User: The target is a VOC domain-containing protein.

Target sequence: MHKSKLAGFIIDCQTPDLEGSAKFWGAALGMKTETFPGEAGKKYIKLQSPVTQLYIEVQTVTHPSRVHLDIETDDIEAEVARLQQLGAKEVERIKTWVIMEAPTGHRFCVVQAEPGSTFDETANRWQE

Starting minibinder sequence: SREERIRALERELAYARRVFEEAARNYDAAVRRYNENQAQGGGGPDAEEIEIDDRYAEREVLMYWRRVHRTERLLAEAQ

Here is the predicted structure of the unmutated complex.
Amino acid sequence: MHKSKLAGFIIDCQTPDLEGSAKFWGAALGMKTETFPGEAGKKYIKLQSPVTQLYIEVQTVTHPSRVHLDIETDDIEAEVARLQQLGAKEVERIKTWVIMEAPTGHRFCVVQAEPGSTFDETANRWQE
Amino acid sequence: SREERIRALERELAYARRVFEEAARNYDAAVRRYNENQAQGGGGPDAEEIEIDDRYAEREVLMYWRRVHRTERLLAEAQ
């Protein structure tokens, strides 16, 4: 048995203008923006979602604009295998971070769940 | 109890801040290595490792910052 759940949404914006992108999406969604500290703040701005467990972030990218999902799990290998049986394929793996492509053509990420979060209480439980 | 929950959240926050700070330092170093490689025109025998380290370190910073933020909000709600 392993667990996984939707962790968040990333709004991938094909532009160098991070602040303008976050300003638009923050205003459109009625959410305050919050910067990440350090180097990450040059590429990401957080939108303050009313649902604490579900993050929404704006990222600048060089590929065409899209929204991608993050799925968090306590067992990367089990979750990747489950998603592959559903028709997804692995595109790239960076240690415990796996980029996948759904049969719908959407790229998404499978990431390690944070220990000590509400993850254990809210995640879907999958049998193996 | 409420008091036990507050103490648990305070411990979690202290841990979360410590691992975030370490991840932030690692990412800063990874960004420097990446920028140095790009200034040399990119490529070379270490190029794949440099890119992997940069991308993974970025992911870790985001993960731990989200944990800090969530824990701070939970602690504020508990108080």

Reply: All structures and binding effects here are computed predictions that would take experiments to confirm.

User: Does R18E/Q38H strengthen or weaken the complex?

Reply: It is predicted to do neither, so the starting design remains the parent, the best so far. Both positions lie on binder helix 1 and make no lasting contact with the target before or after mutation.

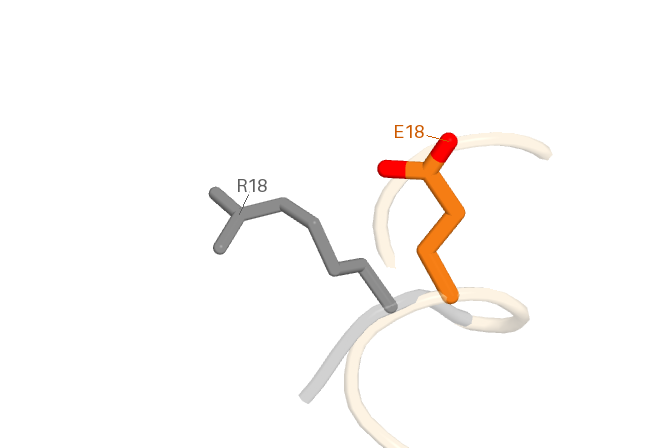
R18E, with no target residue near enough to draw; close-ups show the old side chain in gray, the new in orange and target residues in blue. Dashes in these pictures mark polar contacts in a single prediction; the text counts only contacts that most of the models share.

User: Does W65L leave the target bound more firmly than the parent does?

Reply: No, about as firmly in the predictions, and it is not kept. On binder helix 2, leucine rests against target F36 and P37 as tryptophan does, suggesting that a smaller hydrophobic side chain can cover this patch.

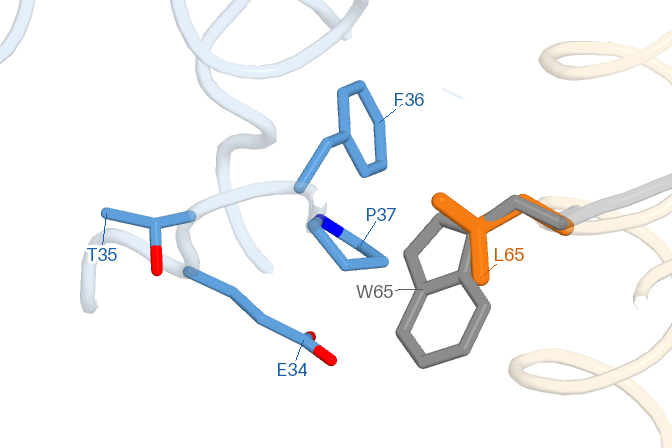
W65L beside target F36 and P37.

User: Is E58I deleterious to binding?

Reply: No, it is modelled as neutral, and the parent stays. Binder E58, on helix 2, forms a salt bridge with target K43 and a hydrogen bond to Y44. Isoleucine gives up both but lies against those residues and target A40, so nonpolar contact may make up the difference.

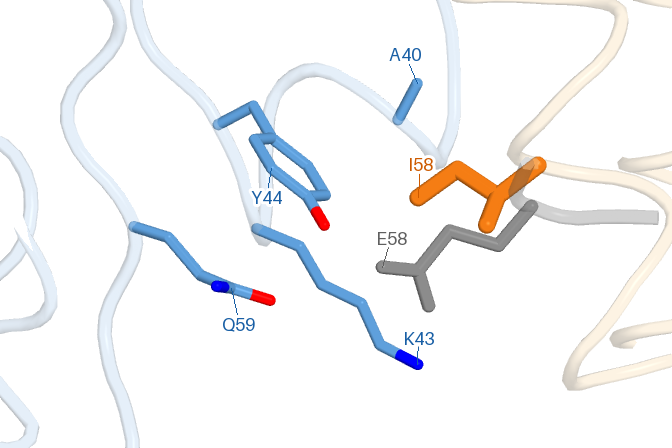
E58I with target A40, K43 and Y44.

User: Would Y56W tighten or loosen the grip on the target?

Reply: It is predicted to tighten it, and this becomes the parent. On binder helix 2, tyrosine contacts target I94 and K95 and hydrogen-bonds to T96. Tryptophan keeps the first two contacts and trades the bond for contact with target W97. Its larger ring system probably buries more nonpolar surface.

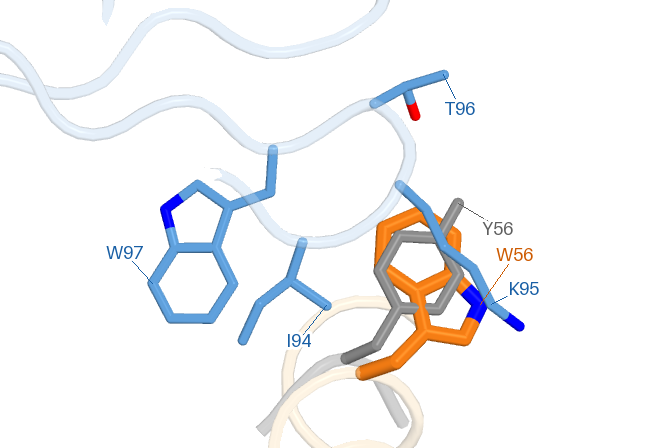
Y56W among target I94, K95, T96 and W97.

User: Does W56Y/H69T compromise binding relative to the parent?

Reply: No, its computed binding matches the parent's, so it is not adopted. Tyrosine again bonds to target T96 and loses W97. Farther along helix 2, threonine hydrogen-bonds to target K46, which the parent's histidine only leans on. Since W56Y undoes a gain, H69T may be compensating.

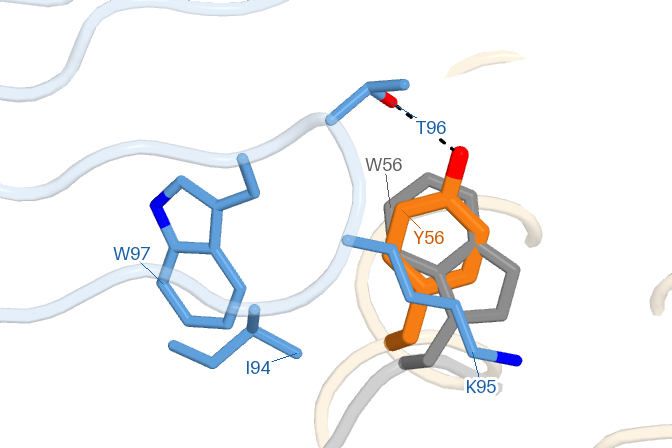
W56Y near target I94, K95, T96 and W97.

User: Does R55Y/L62V strengthen or weaken the complex?

Reply: It greatly weakens the predicted complex and is dropped. On the parent's helix 2, R55 pairs with target E92 and touches I94, while L62 sits against target F36 and Y44. The variant cannot be placed reliably, so its contacts are unknown. Losing the charge or shortening the leucine could each matter.

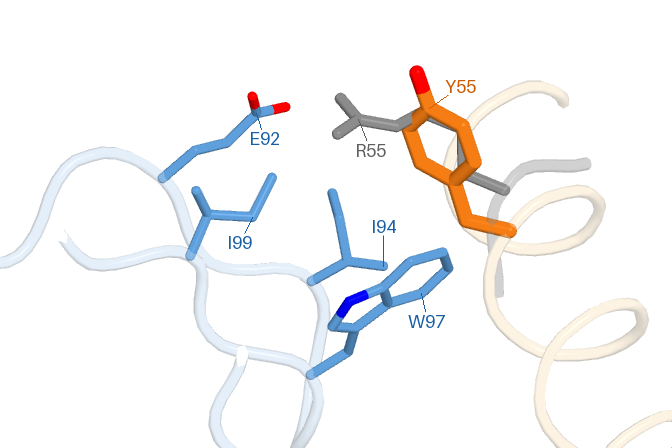
R55Y with target E92, I94 and W97.

User: I'm curious whether R55L/R66W holds the target more firmly.

Reply: No, far less firmly in the model, so the parent stands. Leucine keeps contact with target I94 but loses the salt bridge to E92. Tryptophan, also on helix 2, meets target L54 and Y55, where arginine touches Y55 and pairs with E57. Removing two salt bridges is a plausible cause, though their effects are not separated.

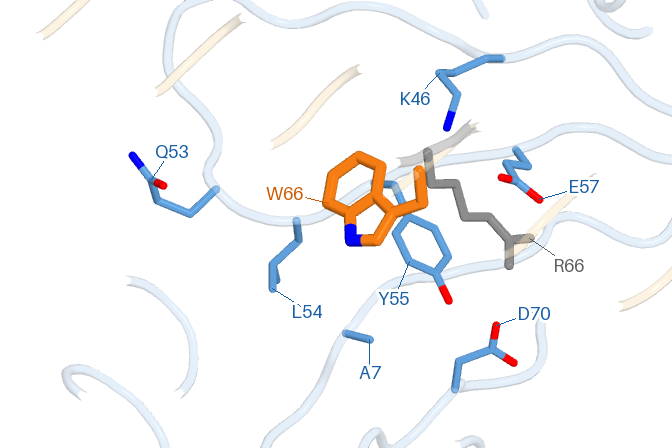
R66W beside target L54, Y55 and E57.

User: Is W56K deleterious to binding?

Reply: Yes, it is predicted to be strongly deleterious, and binder W56 stays. Lysine loses target I94 and W97, retaining only the like-charged K95, and binder R59 loses its salt bridge to target D70. This patch appears to want a broad aromatic surface.

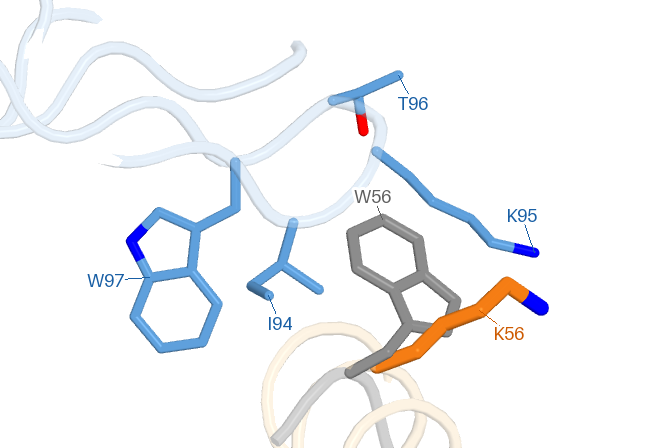
W56K with target I94, K95 and W97.

User: Would W56E/E58D tighten or loosen the grip?

Reply: It is expected to loosen it greatly and is set aside. Binder E56 touches target K95 and hydrogen-bonds to T96 but leaves I94 and W97. Binder D58 keeps the polar bonds to target K43 and Y44 without glutamate's packing. Polar bonds apparently cannot replace the lost surface contact, though either mutation could be responsible.

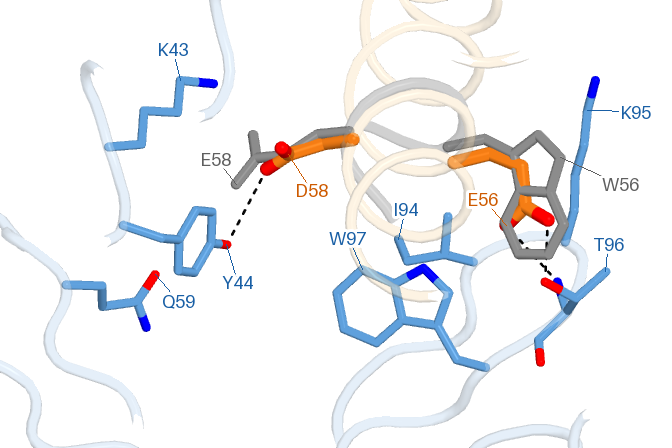
W56E/E58D with target K43, Y44 and I94 through W97.

User: Does R67W/H69T compromise binding relative to the parent?

Reply: No, it is a predicted improvement and becomes the parent. On helix 2, position 67 exchanges a salt bridge with target E114 for contact with P115 and a hydrogen bond to its backbone. Binder T69 again bonds to target K46. Aromatic rings often sit well against proline, but this step does not isolate either mutation.

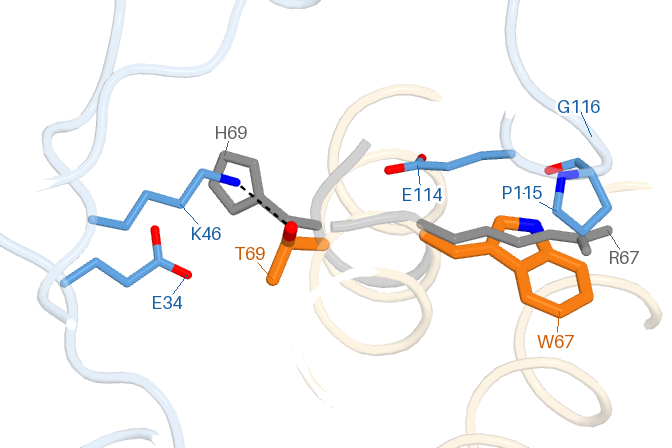
R67W/H69T with target K46, E114 and P115.

User: Does Y27M/L62F strengthen or weaken the complex?

Reply: It sharply weakens the modelled complex and is not kept. On helix 1, methionine retains tyrosine's contacts with target E39 and A40. Phenylalanine keeps target Y44 but swaps F36 for A40, and binder E58 loses its hold on Y44. The larger ring may crowd this area, although Y27M could contribute.

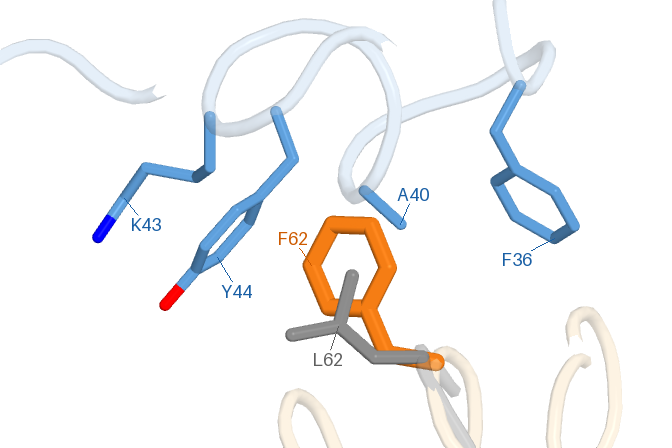
L62F among target F36, A40 and Y44.

User: Is the target bound more firmly with R55L/W65R?

Reply: No, less firmly by prediction, and the parent is unchanged. Binder L55 again lacks the salt bridge to target E92. Binder R65 gains one with target E34 and keeps F36 but loses P37, while binder T69 loses its bond to target K46. The new charge pair seems too little to cover these losses.

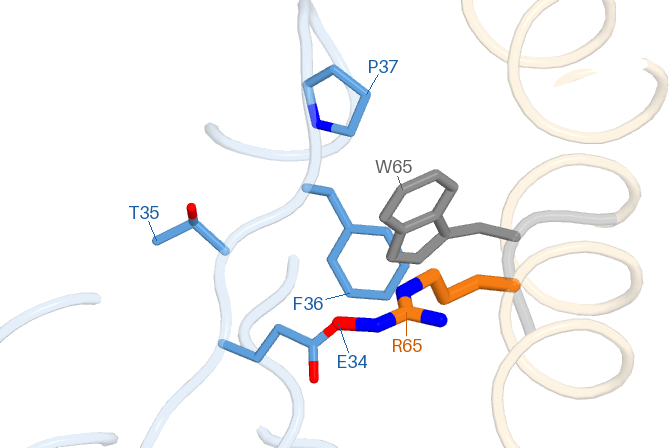
W65R beside target E34, F36 and P37.

User: Is E58T/R73F deleterious to binding?

Reply: Yes, the computed loss is large, so it is dropped. Threonine only grazes target K43 and Y44, offering neither glutamate's bonds nor isoleucine's packing. Late in helix 2, phenylalanine stays against target T52 but lacks arginine's hydrogen bond to it. Both losses may count.

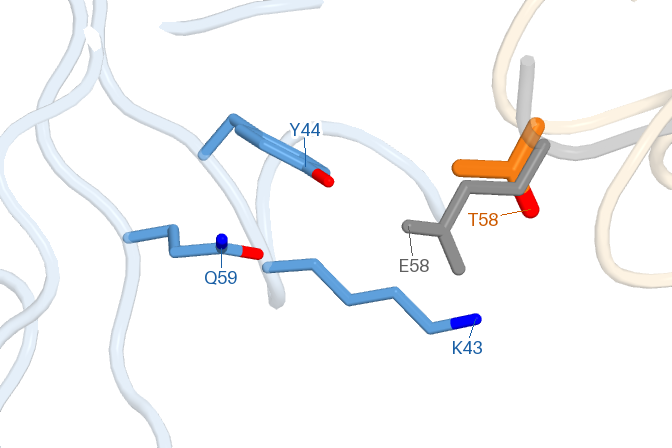
E58T with target K43 and Y44.

User: Would R55E/E58P tighten or loosen the grip?

Reply: It greatly loosens the predicted grip, and the parent stays. Binder position 55 leaves target E92 and I94 and only skims other residues, possibly because E92 repels the new glutamate. Proline touches target A40 in place of K43 and Y44, and it may also distort helix 2, as it has no backbone NH to donate.

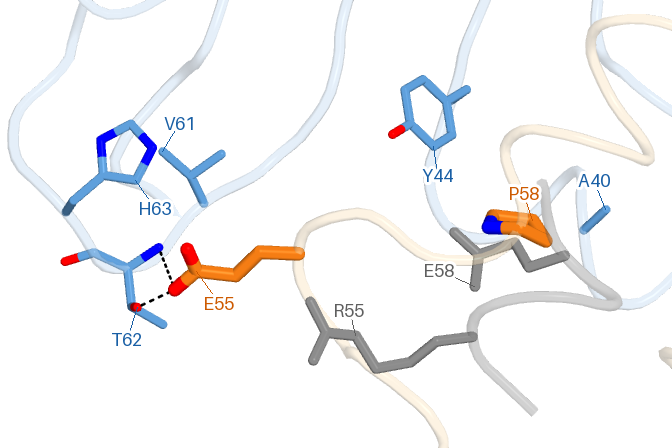
R55E/E58P near target A40, Y44, V61 and H63, with the old binder overlaid on the new pose.

User: Does E58I/R59E compromise binding relative to the parent?

Reply: Yes, it compromises predicted binding and is not adopted. Isoleucine again replaces polar bonds with packing against target A40, K43 and Y44. Its helix neighbor at 59 still touches target W97 but loses the salt bridge to D70. Because E58I alone is neutral in the starting design, the charge reversal is the likelier cause.

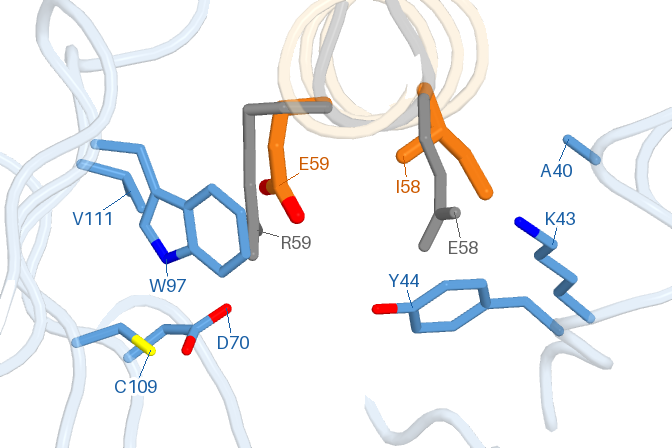
E58I/R59E with target K43, Y44, D70 and W97.

User: Does W65T/R70S strengthen or weaken the complex?

Reply: It weakens it in the model, so the parent stands. Threonine keeps target F36 but loses P37, which tryptophan and leucine both reach. Serine, farther along helix 2, gives up arginine's salt bridge with target E114 and merely brushes T52. Both replacements may be too short.

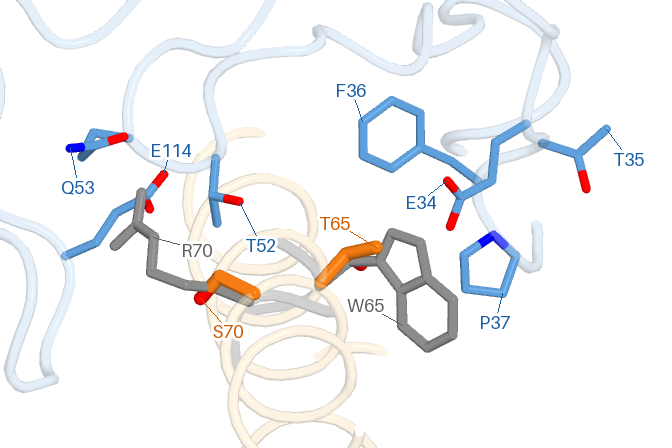
W65T/R70S with target F36, P37, T52 and E114.

User: Is E58W deleterious to binding?

Reply: Yes, it is predicted to be severely so, and binder E58 stays. Tryptophan contacts target A40, K43 and Y44 without glutamate's polar bonds. The tolerated isoleucine does the same, so bulk is the likelier problem. Consistent with a shifted fit, binder W56 loses target W97 and binder V31 loses target E39.

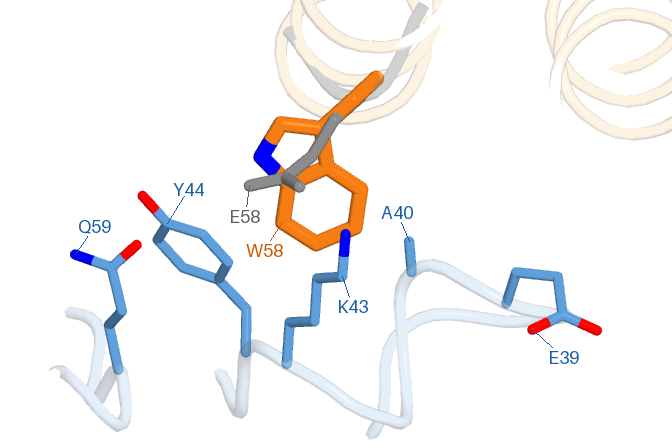
E58W among target A40, K43 and Y44.

User: Is I52V/R59W likely to tighten or loosen the grip?

Reply: It loosens the computed grip and is set aside. On helix 2, position 52 hardly reaches target I94 with either side chain. Binder W59 lies against target W97 and V111 but cannot form arginine's salt bridge to D70, and binder T69 loses its bond to target K46. As with R59E, losing the positive charge may be the cost.

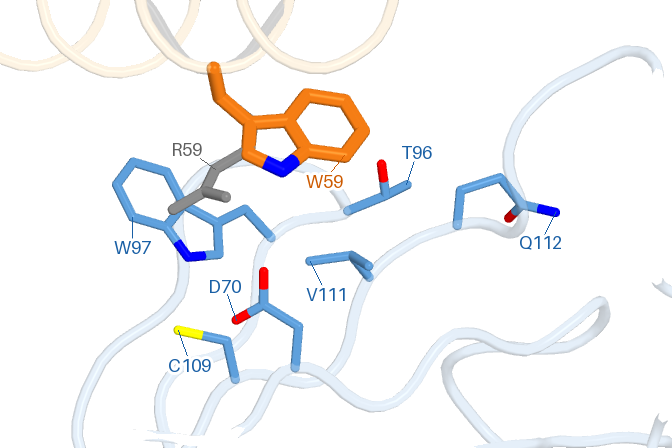
R59W with target D70, W97 and V111.

User: Does A24D/E51D compromise binding relative to the parent?

Reply: No, it improves predicted binding and becomes the parent. On helix 1, D24 just grazes target P37 and G38, where alanine has no stable contact. Position 51 on helix 2 stays clear of the target. Binder Y64 gains contact with target P115, while binder W67 loses its hydrogen bond there. These contacts do not clearly explain the gain.

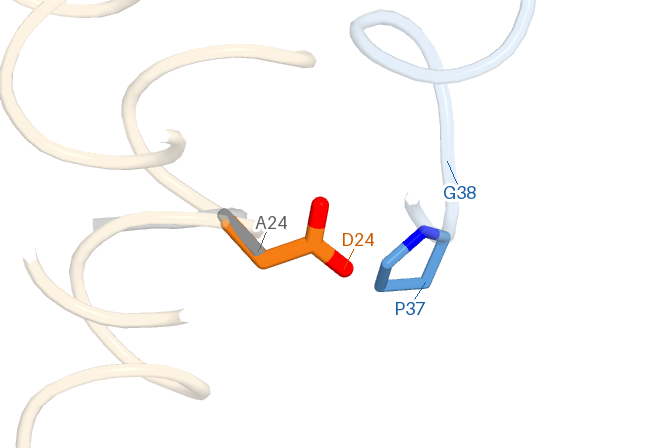
A24D near target P37 and G38.

User: Which design is best overall, and what does this target want from a binder?

Reply: The best carries A24D/E51D/Y56W/R67W/H69T. It is predicted to bind far better than the start, with a confidently modelled interface.

Final sequence: SREERIRALERELAYARRVFEEADRNYDAAVRRYNENQAQGGGGPDAEEIDIDDRWAEREVLMYWRWVTRTERLLAEAQ

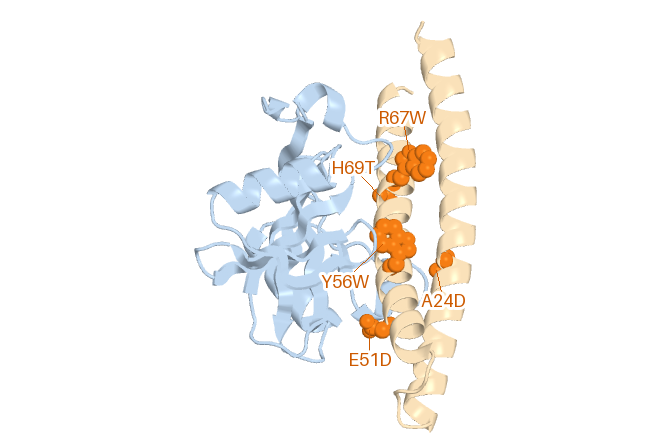
The whole final complex, with the target in pale blue, the binder in pale orange and side chains that differ from the start as orange spheres.

The predictions favor an interface carried by binder helix 2, with F20, Y27 and V31 of helix 1 covering target P37, E39 and A40. The clearest preference is tryptophan at binder position 56, spanning target I94, K95 and W97. Binder W67 against target P115 and binder T69 bonded to target K46 are favored as a pair. So are binder D24 and D51, for unclear reasons.

Around target F36, P37 and Y44, fit appears to matter most. The predictions support leucine at binder position 62, tryptophan or leucine at 65, and glutamate or isoleucine at 58. They also favor keeping binder R55, R66 and R70 opposite target E92, E57 and E114, and binder R59 against target W97 and V111, although its salt bridge to target D70 is absent from the final model. The evidence for these arginines and for binder L62 comes only from paired mutations.

The predictions argue most directly against lysine at binder position 56 and tryptophan at 58. With less certainty, they also disfavor short side chains or proline at 58, resizing L62, and removing or reversing the positive charges at 55, 59, 66 and 70.